The target is bacterial beta-phosphoglucomutase.

Target sequence: MPSDLPRPTQLGLKAIVYDLDGVVTRTADLHAAAWKDLFDAYLKDRAARTGEPFQPFDIATDYMTYVDGKPRYDGVRSFLESRGIALPFGAPGDGPEQETVCGLGNRKNALFRKVVEENGVTVFPGARRFIEDTRAAGIRAALCSSSKNARLILEQAGMLDLFDYIMDGIVAAEMELPGKPKPDTFIEAARQVDATPADSAIVEDATVGVEAGRAGGFALTIGIDRGAGADILREHGADVVVSDLGDFERV

Starting binder: SRSLADELAEALPDFQEHRRLRRLIIARFWSLAQRKREGASRREAREFAAAFAREFRREFRRASRRSPDLSEESLDRIIDIFERLAA

Predicted complex (target, then binder):
């Protein structure tokens, strides 16, 4: 029989810091769909006003290139710039109907929250078991998500109590921490559970996240291949790549 | 009988204060174990372990100039674990 991968408990880890979308919950596609709904509606309206042809938002290219993994407002600005569209930045309090970077971002947020509240959230079963088993072995669990919706998602998933600390987009903004690929949010999440990068692992499915793990000097960066590709994740900083946390048969 | 991962875990405290060395040990051990599970040949595994040994010796010498608490025994133990994993 082939041997199992080395277990986290064998590595002297004190903590594991998890990304949310695509690691714990099957929510990455919900984000992409919400972005497409937002941008298609906006671009259709703009085309009608300007007489320019409607060019749809494409998940495989536009989302992956300009939006995926970025904080919400940065994603709006990045994509709009790719289409030669300049909007005022606005303010975080802007109504979702306002034609500003923040207004569009808040509109995307409202669409996403409605989907989650109406349809619930799918949990990766291997992730739940892995988190439960590593916690039972004395390893602290922290969440690190760029999303401001992390608590909503965890509540809908019934997993809020599995994390000793939650670093989400709200907390990161309040603490003025830069987002992935900078390591600051991961480092702070580890600190909050009485660990350091050197005795912690991170788990990520995105290139910007595994880059953050490498930049932070984490003892282990675990990549989850949800379609990015194992070689790409390794190239950007993953030390090991699995398809799901359930691939660790024991912890 | 103990696994090589257990032996590694017992050796890691020797590098408690050496973040870069610990990172290198953990990351490369995990990578080699995964490559073998994915079907790496014995030759490929030995080449990986040899490359690790060259890199680790270099980094160990740099660290030991500033830290007299690092020992050649600790270095040799890590390299032996990797060679045995690659065997």
């Amino acid at each position: 029989m082939p041997s199992d991968l080395p277990r986290p408990t064998q590595l002297g880890l004190k903590a594991i810091v998890y990304d949310l979308d695509g690691v714990v919950t099957r929510t990455a596609d919900l984000h992409a769909a919400a972005w497409k709904d937002l941008f298609d509606a906006y671009l259709k309206d703009r085309a009608a006003r300007t007489g320019e042809p409607f060019q749809p938002f494409d998940i495989a290219t536009d989302y992956m290139t300009y939006v995926d993994g970025k904080p919400r407002y940065d994603g709006v600005r990045s994509f709009l710039e790719s289409r030669g569209i300049a909007l005022p930045f606005g303010a975080p309090g802007d109504g979702p109907e306002q034609e500003t970077v923040c207004g569009l971002g808040n509109r995307k947020n409202a669409l996403f929250r409605k989907v989650v509240e109406e349809n619930g959230v799918t949990v990766f079963p291997g992730a739940r078991r892995f988190i439960e088993d590593t916690r039972a072995a004395g390893i602290r669990a922290a969440l690190c998500s760029s999303s401001k919706n992390a608590r909503l998602i965890l509540e809908q998933a019934g997993m809020l109590d599995l994390f000793d600390y939650i670093m989400d987009g709200i907390v990161a903004a309040e603490m003025e921490l830069p987002g992935k690929p900078k390591p600051d949010t991961f480092i702070e999440a580890a600190r909050q559970v009485d660990a350091t990068p050197a005795d912690s692992a991170i788990v990520e499915d995105a290139t910007v996240g595994v880059e953050a793990g490498r930049a932070g000097g984490f003892a282990l960066t675990i990549g989850i291949d949800r379609g990015a590709g194992a070689d790409i994740l390794r190239e950007h900083g993953a030390d090991v790549v699995v398809s799901d946390l359930g691939d660790f048969e024991r912890v | 009988s103990r696994s090589l991962a257990d032996e590694l875990a017992e050796a890691l405290p020797d590098f408690q204060e050496h973040r870069r060395l610990r990172r290198l040990i953990i990351a490369r051990f995990w990578s080699l174990a995964q490559r073998k599970r994915e079907g790496a040949s014995r030759r490929e595994a030995r080449e990986f372990a040899a490359a690790f040994a060259r890199e680790f010796r270099r980094e160990f010498r740099r660290a030991s100039r500033r830290s007299p608490d690092l020992s050649e025994e600790s270095l040799d133990r890590i390299i032996d674990i990797f060679e045995r994993l690659a065997a």

Every structure and binding change described here comes from a computational model of the interface, with nothing measured experimentally.

The first design replaces A with L at binder position 9, R with L at 22 and R with L at 37. Predicted binding is reduced. In the parent, A9 rests against target Q10, while both arginines only graze the target. The variant cannot be placed reliably, so no single leucine can be blamed.

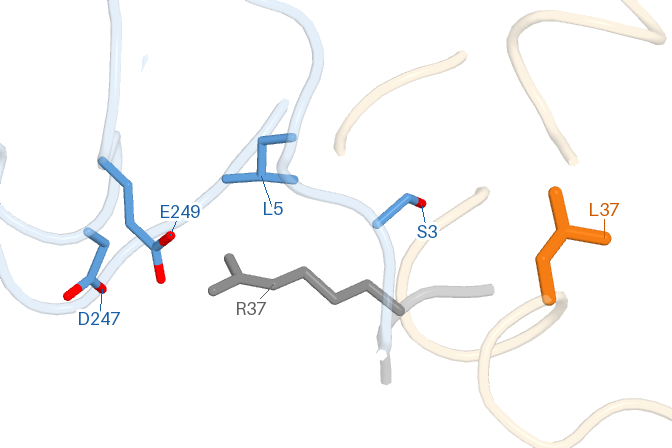
R to L at position 37, overlaid on the parent's pose, with the old side chain gray, the new one orange and target residues S3, L5, D247 and E249 blue. The close-ups each come from a single predicted structure, whose polar contacts are dashed; some don't hold up in repeat predictions, and the text doesn't count them.

Changing R to N at position 23 is expected to hurt. The arginine forms a salt bridge with target D239, hydrogen bonds to the backbone of target F218 and lies against F218 and A219. No dependable binding mode emerges with asparagine, which is probably too short to span these partners and has no charge to offer.

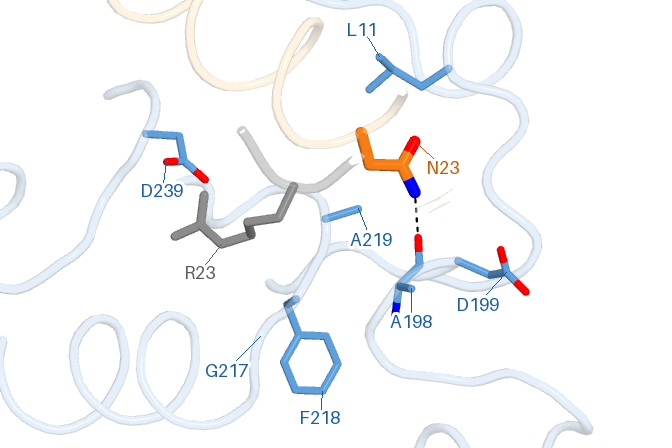
R to N at position 23, near target F218, A219 and D239.

With L to A at position 12, R to G at 19 and E to N at 38, predicted affinity decreases. In the parent, L12 touches target L11, R19 touches target A198, and E38 pairs with target R234. The new arrangement is uncertain, but lost contact surface and a lost charge pair are both plausible costs.

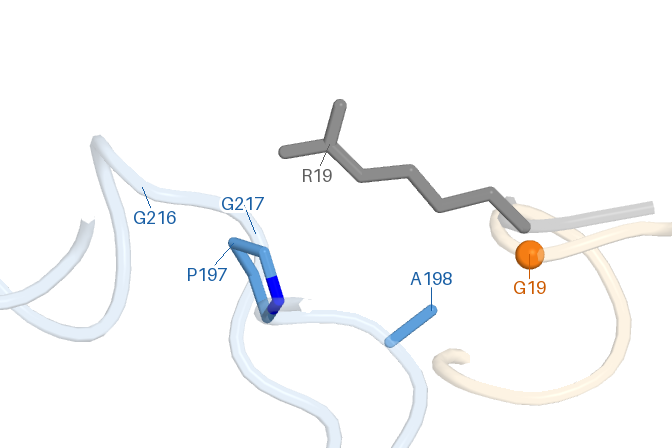
R to G at position 19, overlaid on the parent's pose beside target A198 and G217.

The next design combines A to P at position 5, A to L at 27 and R to Q at 37. The predicted effect is negative, and the binder has no clear placement. The parent's A5 meets target P6, and its A27 meets target D239. Proline may disturb the first helix, or leucine may crowd the aspartate.

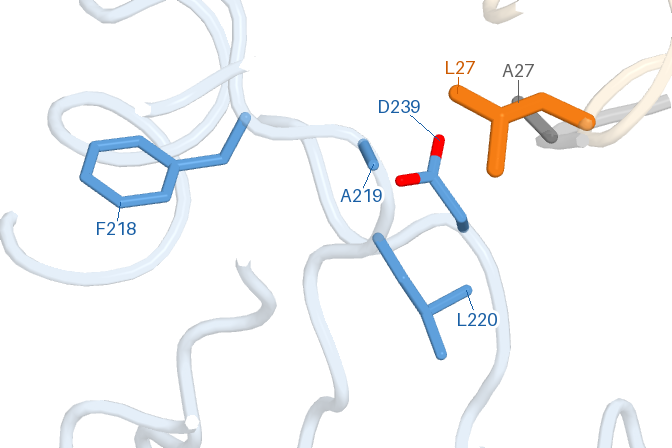
A to L at position 27, near target A219, L220 and D239.

Together, W to V at position 30, Q to I at 34 and R to H at 37 are predicted to impair binding. The parent's W30 covers a largely hydrophobic target patch including P6, L11, L220, V240 and F248, and its Q34 hydrogen bonds to the backbone of target V241. The new contacts are unresolved, but valine probably underfills the patch, and isoleucine's side chain cannot make that bond.

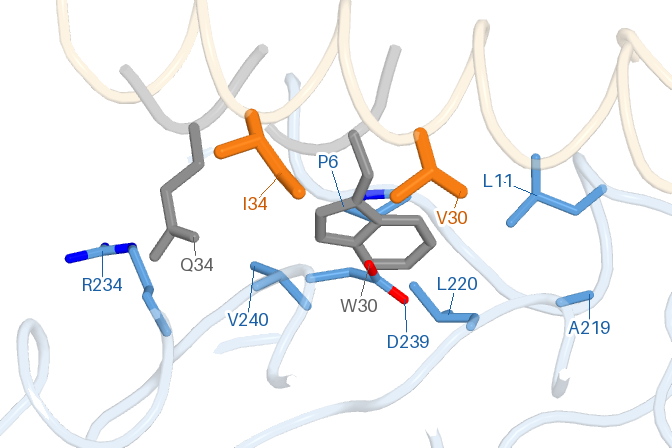
W to V at position 30 and Q to I at 34, with target P6, L11, L220 and V240.

Another design makes A to L at position 9, W to L at 30 and K to R at 36. Predicted binding is reduced, with no trustworthy model of the complex. The parent's K36 has no stable target partner, so suspicion falls on extra bulk beside target Q10 or the loss of the ring over the hydrophobic patch.

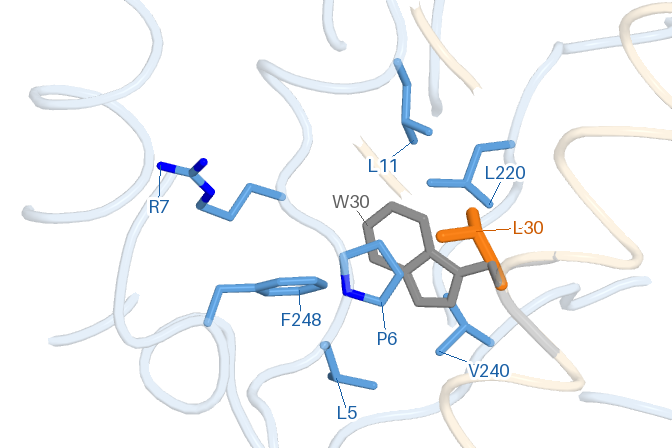
W to L at position 30, overlaid on the parent's pose among target P6, L11, L220, V240 and F248.

With S to T at position 3, A to S at 27 and W to F at 30, predicted affinity increases greatly, and this design becomes the parent. F30 keeps the tryptophan's contacts with target P6, L11, L220 and V240, giving up R7, P8 and F248. Binder S27 stays against target D239 and gains a hydrogen bond between its backbone and that of target A219. Binder T3 brushes target Q10, and binder Q34 adds a hydrogen bond to target R234. A smaller ring may let the second helix settle more snugly, though the replacements cannot be credited separately.

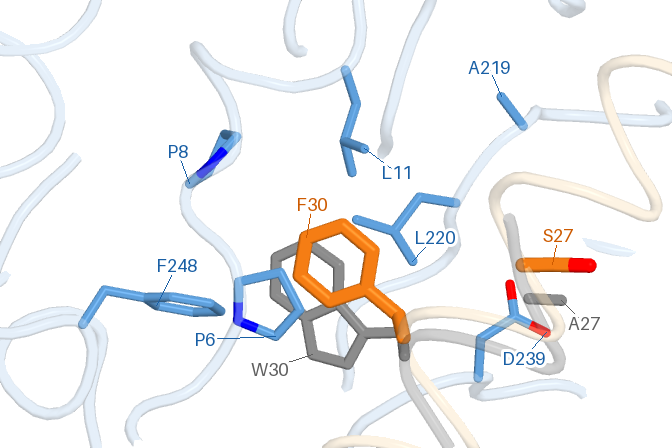
W to F at position 30 and A to S at 27, with target P6, L11, A219, L220 and D239.

Changing A to G at position 9 is expected to hurt substantially. The alanine's contact with target Q10 disappears, as do the hydrogen bond from binder D6 to Q10 and the contact between binder L12 and target L11. In this parent, removing the methyl group seems to loosen the first helix's hold.

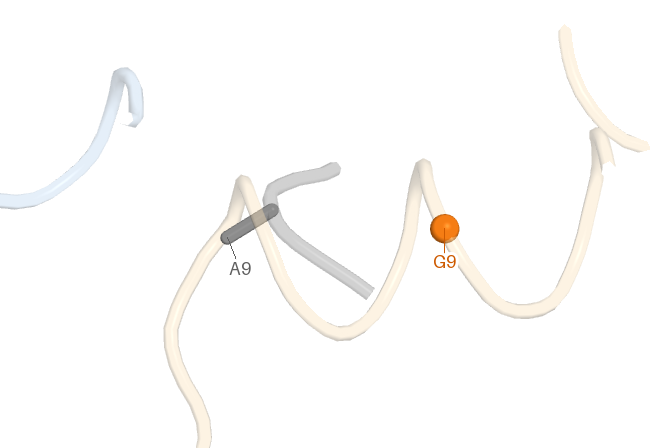
A to G at position 9, with the parent overlaid on the new pose and no target residue close enough to draw.

For I to P at position 26, the predicted effect is negative. Proline touches target L11 and A219 just as isoleucine does, but binder R23 trades its packing against target F218 and A219 for A198. Proline lacks the backbone hydrogen that helices use, so a local distortion may displace the arginine.

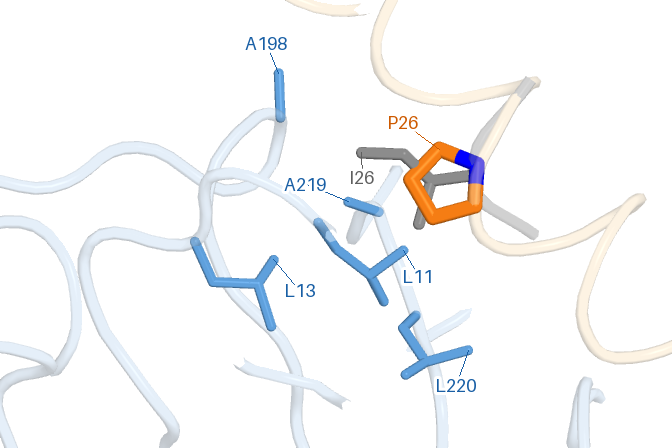
I to P at position 26, near target L11, A198 and A219.

The next replacements are S to L at position 27, Q to L at 34 and E to Q at 38. Predicted binding is sharply reduced. Although the variant's placement is unreliable, the chemistry suggests why: L34 cannot reproduce the glutamine's hydrogen bonds to target R234 and V241, Q38 cannot form the salt bridge with R234, and L27 brings a greasy group to the spot facing target D239.

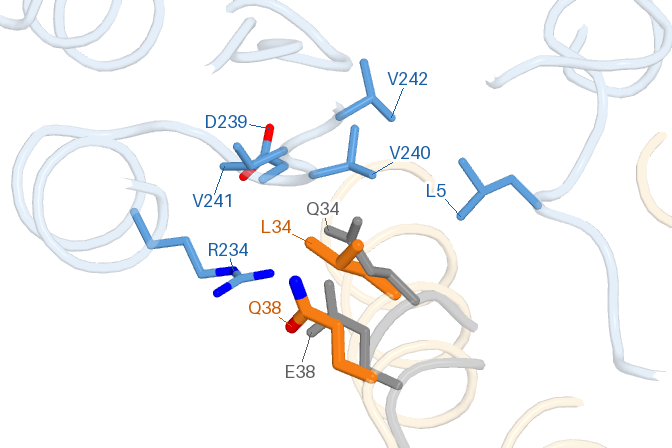
Q to L at position 34 and E to Q at 38, overlaid on the parent's pose near target R234, V240 and V241.

On its own, D to Y at position 6 is predicted to impair binding severely. The aspartate hydrogen bonds to target Q10, whereas the tyrosine variant finds no convincing fit. A large ring is probably a poor substitute in this short polar link.

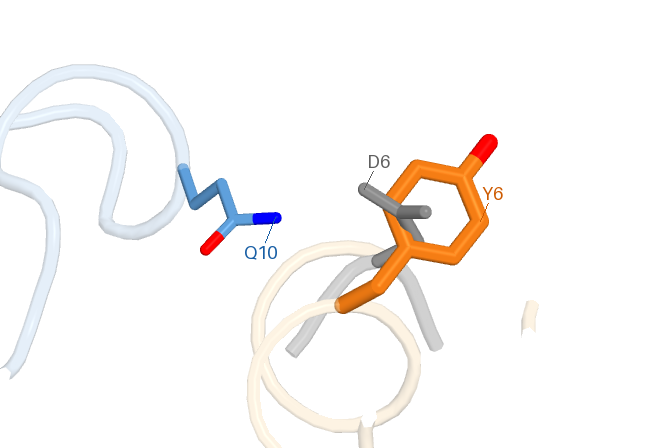
D to Y at position 6, beside target Q10.

Combining L to A at position 8, A to G at 9 and E to R at 47 greatly improves predicted binding, and all three carry forward. Binder A8 and G9 only skim the target, and position 47 has no stable contact before or after. The gains appear elsewhere: binder T3 hydrogen bonds to target Q10, binder F30 reaches target F248, and binder R37 meets target S3. Since G9 alone is predicted to hurt, its companions evidently matter. Trimming position 8 may let the first helix reseat, but the contacts do not establish this.

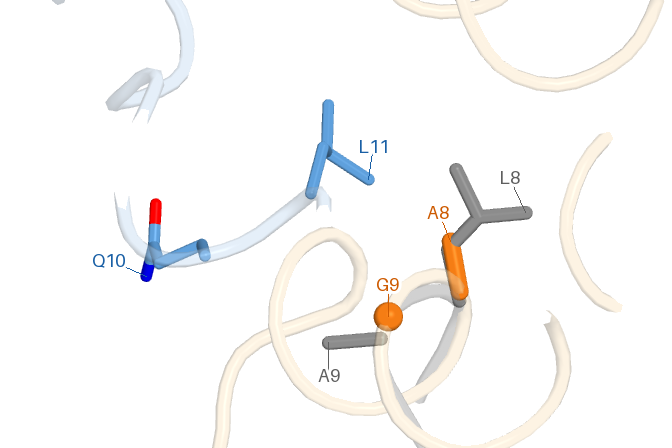
A to G at position 9 and L to A at 8, with target Q10 and L11.

With S to G at position 31, predicted affinity decreases steeply. Serine hydrogen bonds to the backbone of target D239. Glycine makes only glancing contact with D239 and neighboring V240, and the binder sits differently, suggesting that the serine helps fix its orientation.

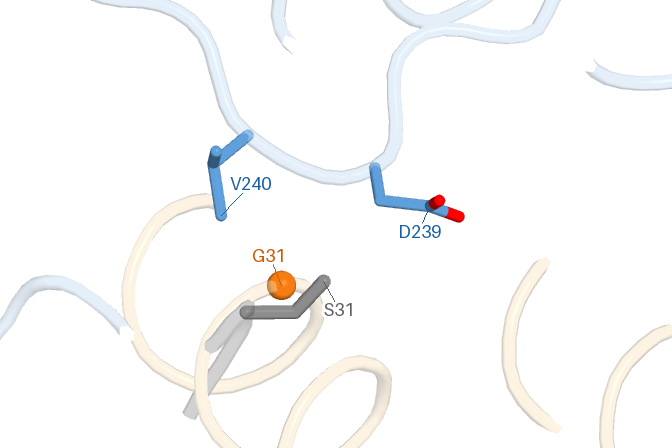
S to G at position 31, near target D239 and V240.

Changing R to P at position 19 is expected to help, making this the new parent. Contact with target A198 becomes faint, while binder I26 picks up target L13. Proline is often tolerated near the start of a helix and may adjust the second helix's angle here, although the contacts offer only a partial explanation.

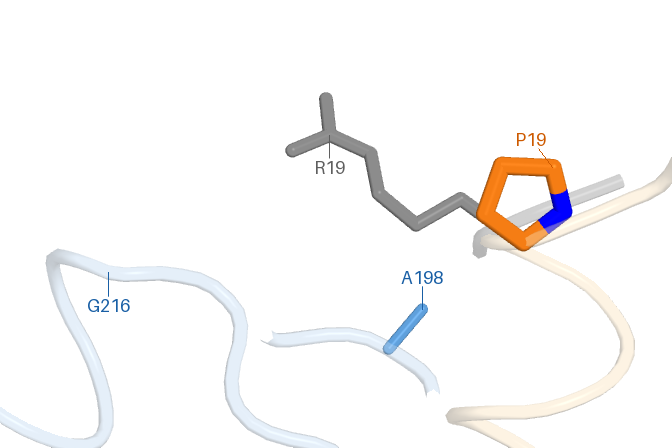
R to P at position 19, near target A198 and G216.

The next design has P to L at position 19, S to R at 31 and R to S at 37. Its predicted effect is negative. L19 restores contact with target A198, and R31 exchanges the serine's hydrogen bond for a salt bridge with target D239. However, S37 loses the arginine's hydrogen bond to the backbone of target S3 and most of its contact with S3 and L5, while binder S27 slips off target D239. These losses may outweigh the new charge pair.

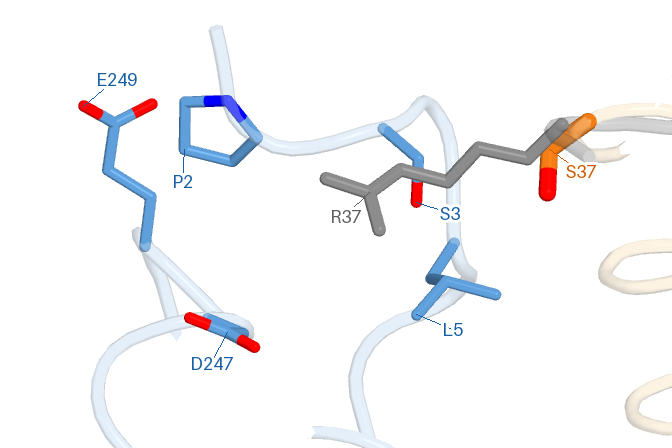
R to S at position 37, with target S3, L5, D247 and E249.

Predicted binding is much reduced by D to N at position 6, R to M at 22 and F to I at 29. In the parent, D6 bonds to target Q10, R22 lies loosely near target D199, and F29 leans on target P6. Losing the charge at 6 or the ring at 29 could matter, but without a reliable complex the cause stays open.

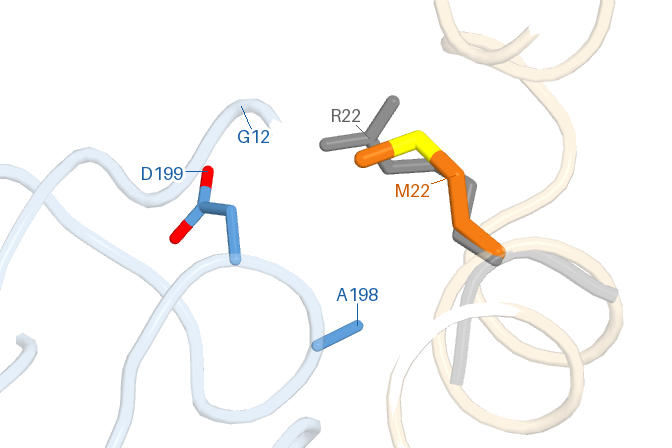
R to M at position 22, overlaid on the parent's pose near target G12, A198 and D199.

Together, D to E at position 6, G to A at 9 and P to R at 19 are expected to hurt considerably. E6 keeps the charge but loses the hydrogen bond to target Q10, and binder T3 loses its bond too, hinting that side-chain length matters. Binder A9 makes the same faint contacts as glycine. R19 regains target A198 but undoes a favorable replacement, and binder I26 loses target L13.

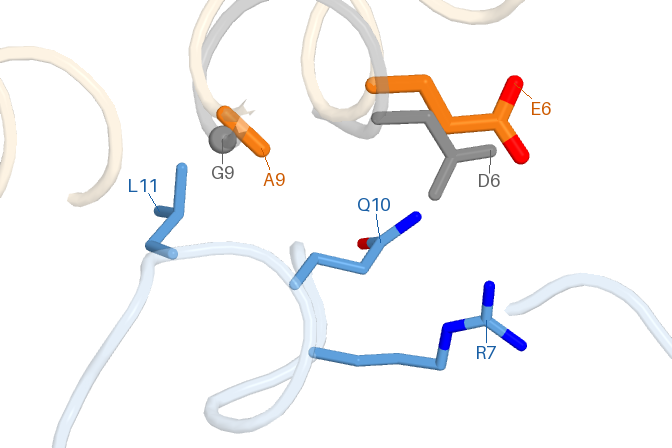
D to E at position 6 and G to A at 9, with target R7, Q10 and L11.

For A to H at position 5, predicted affinity decreases markedly. Histidine keeps the contact with target Q10 and adds target P6, yet binder T3 loses its hydrogen bond to Q10 and binder I26 parts from target L13. The larger side chain may push the binder out of register.

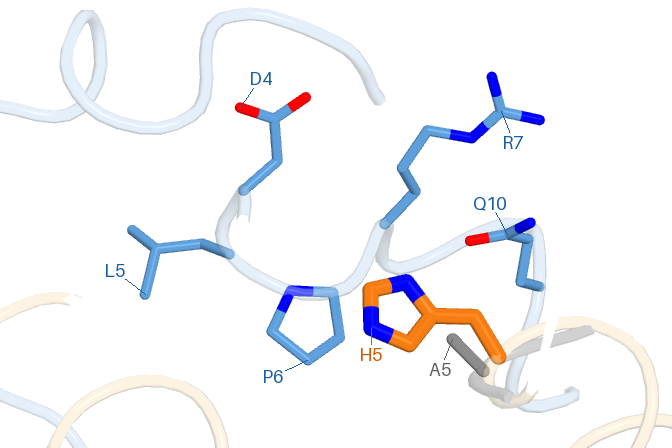
A to H at position 5, near target P6, R7 and Q10.

The best design overall carries S to T at position 3, L to A at 8, A to G at 9, R to P at 19, A to S at 27, W to F at 30 and E to R at 47. Its interface is modelled with confidence, and its predicted binding is greatly improved over the start.

Final binder: SRTLADEAGEALPDFQEHPRLRRLIISRFFSLAQRKREGASRREARRFAAAFAREFRREFRRASRRSPDLSEESLDRIIDIFERLAA

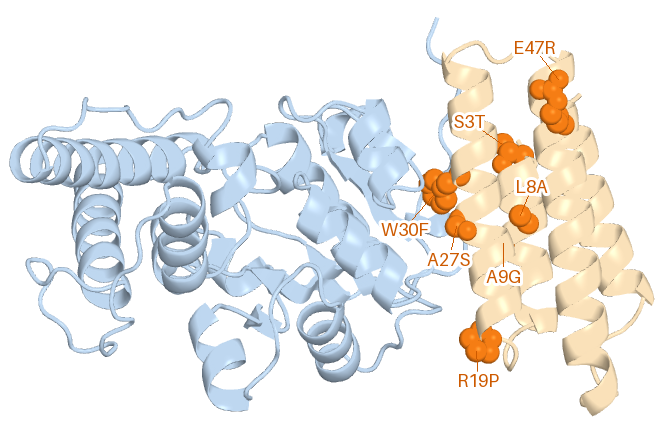
The whole final complex, with the target pale blue, the binder pale orange and side chains that differ from the start as orange spheres.

The predictions favor a binder whose second helix carries most of the interface. At its center is phenylalanine at 30, against target P6, L11, L220 and V240, flanked by the binder's hydrophobic I26 and F29. Small serines at 27 and 31 suit the surface around target A219 and D239. Longer polar side chains secure the edges: R23 along target G217 to A219, Q34 bonding to target R234 and V241, R37 reaching target S3, and E38 pairing with target R234.

On the first helix, they favor T3 and D6 as hydrogen-bond partners for target Q10, a small residue at 5, and L12 against target L11. Glycine at 9 is favored only in the company of A8 and R47, and proline is favored at 19 but not at 26. The clearest things to avoid are bulky rings at 5 or 6, asparagine at 23 and glycine at 31. Aliphatic residues at 30 or 34 and leucine at 27 also look unfavorable, though that evidence comes only from combined replacements.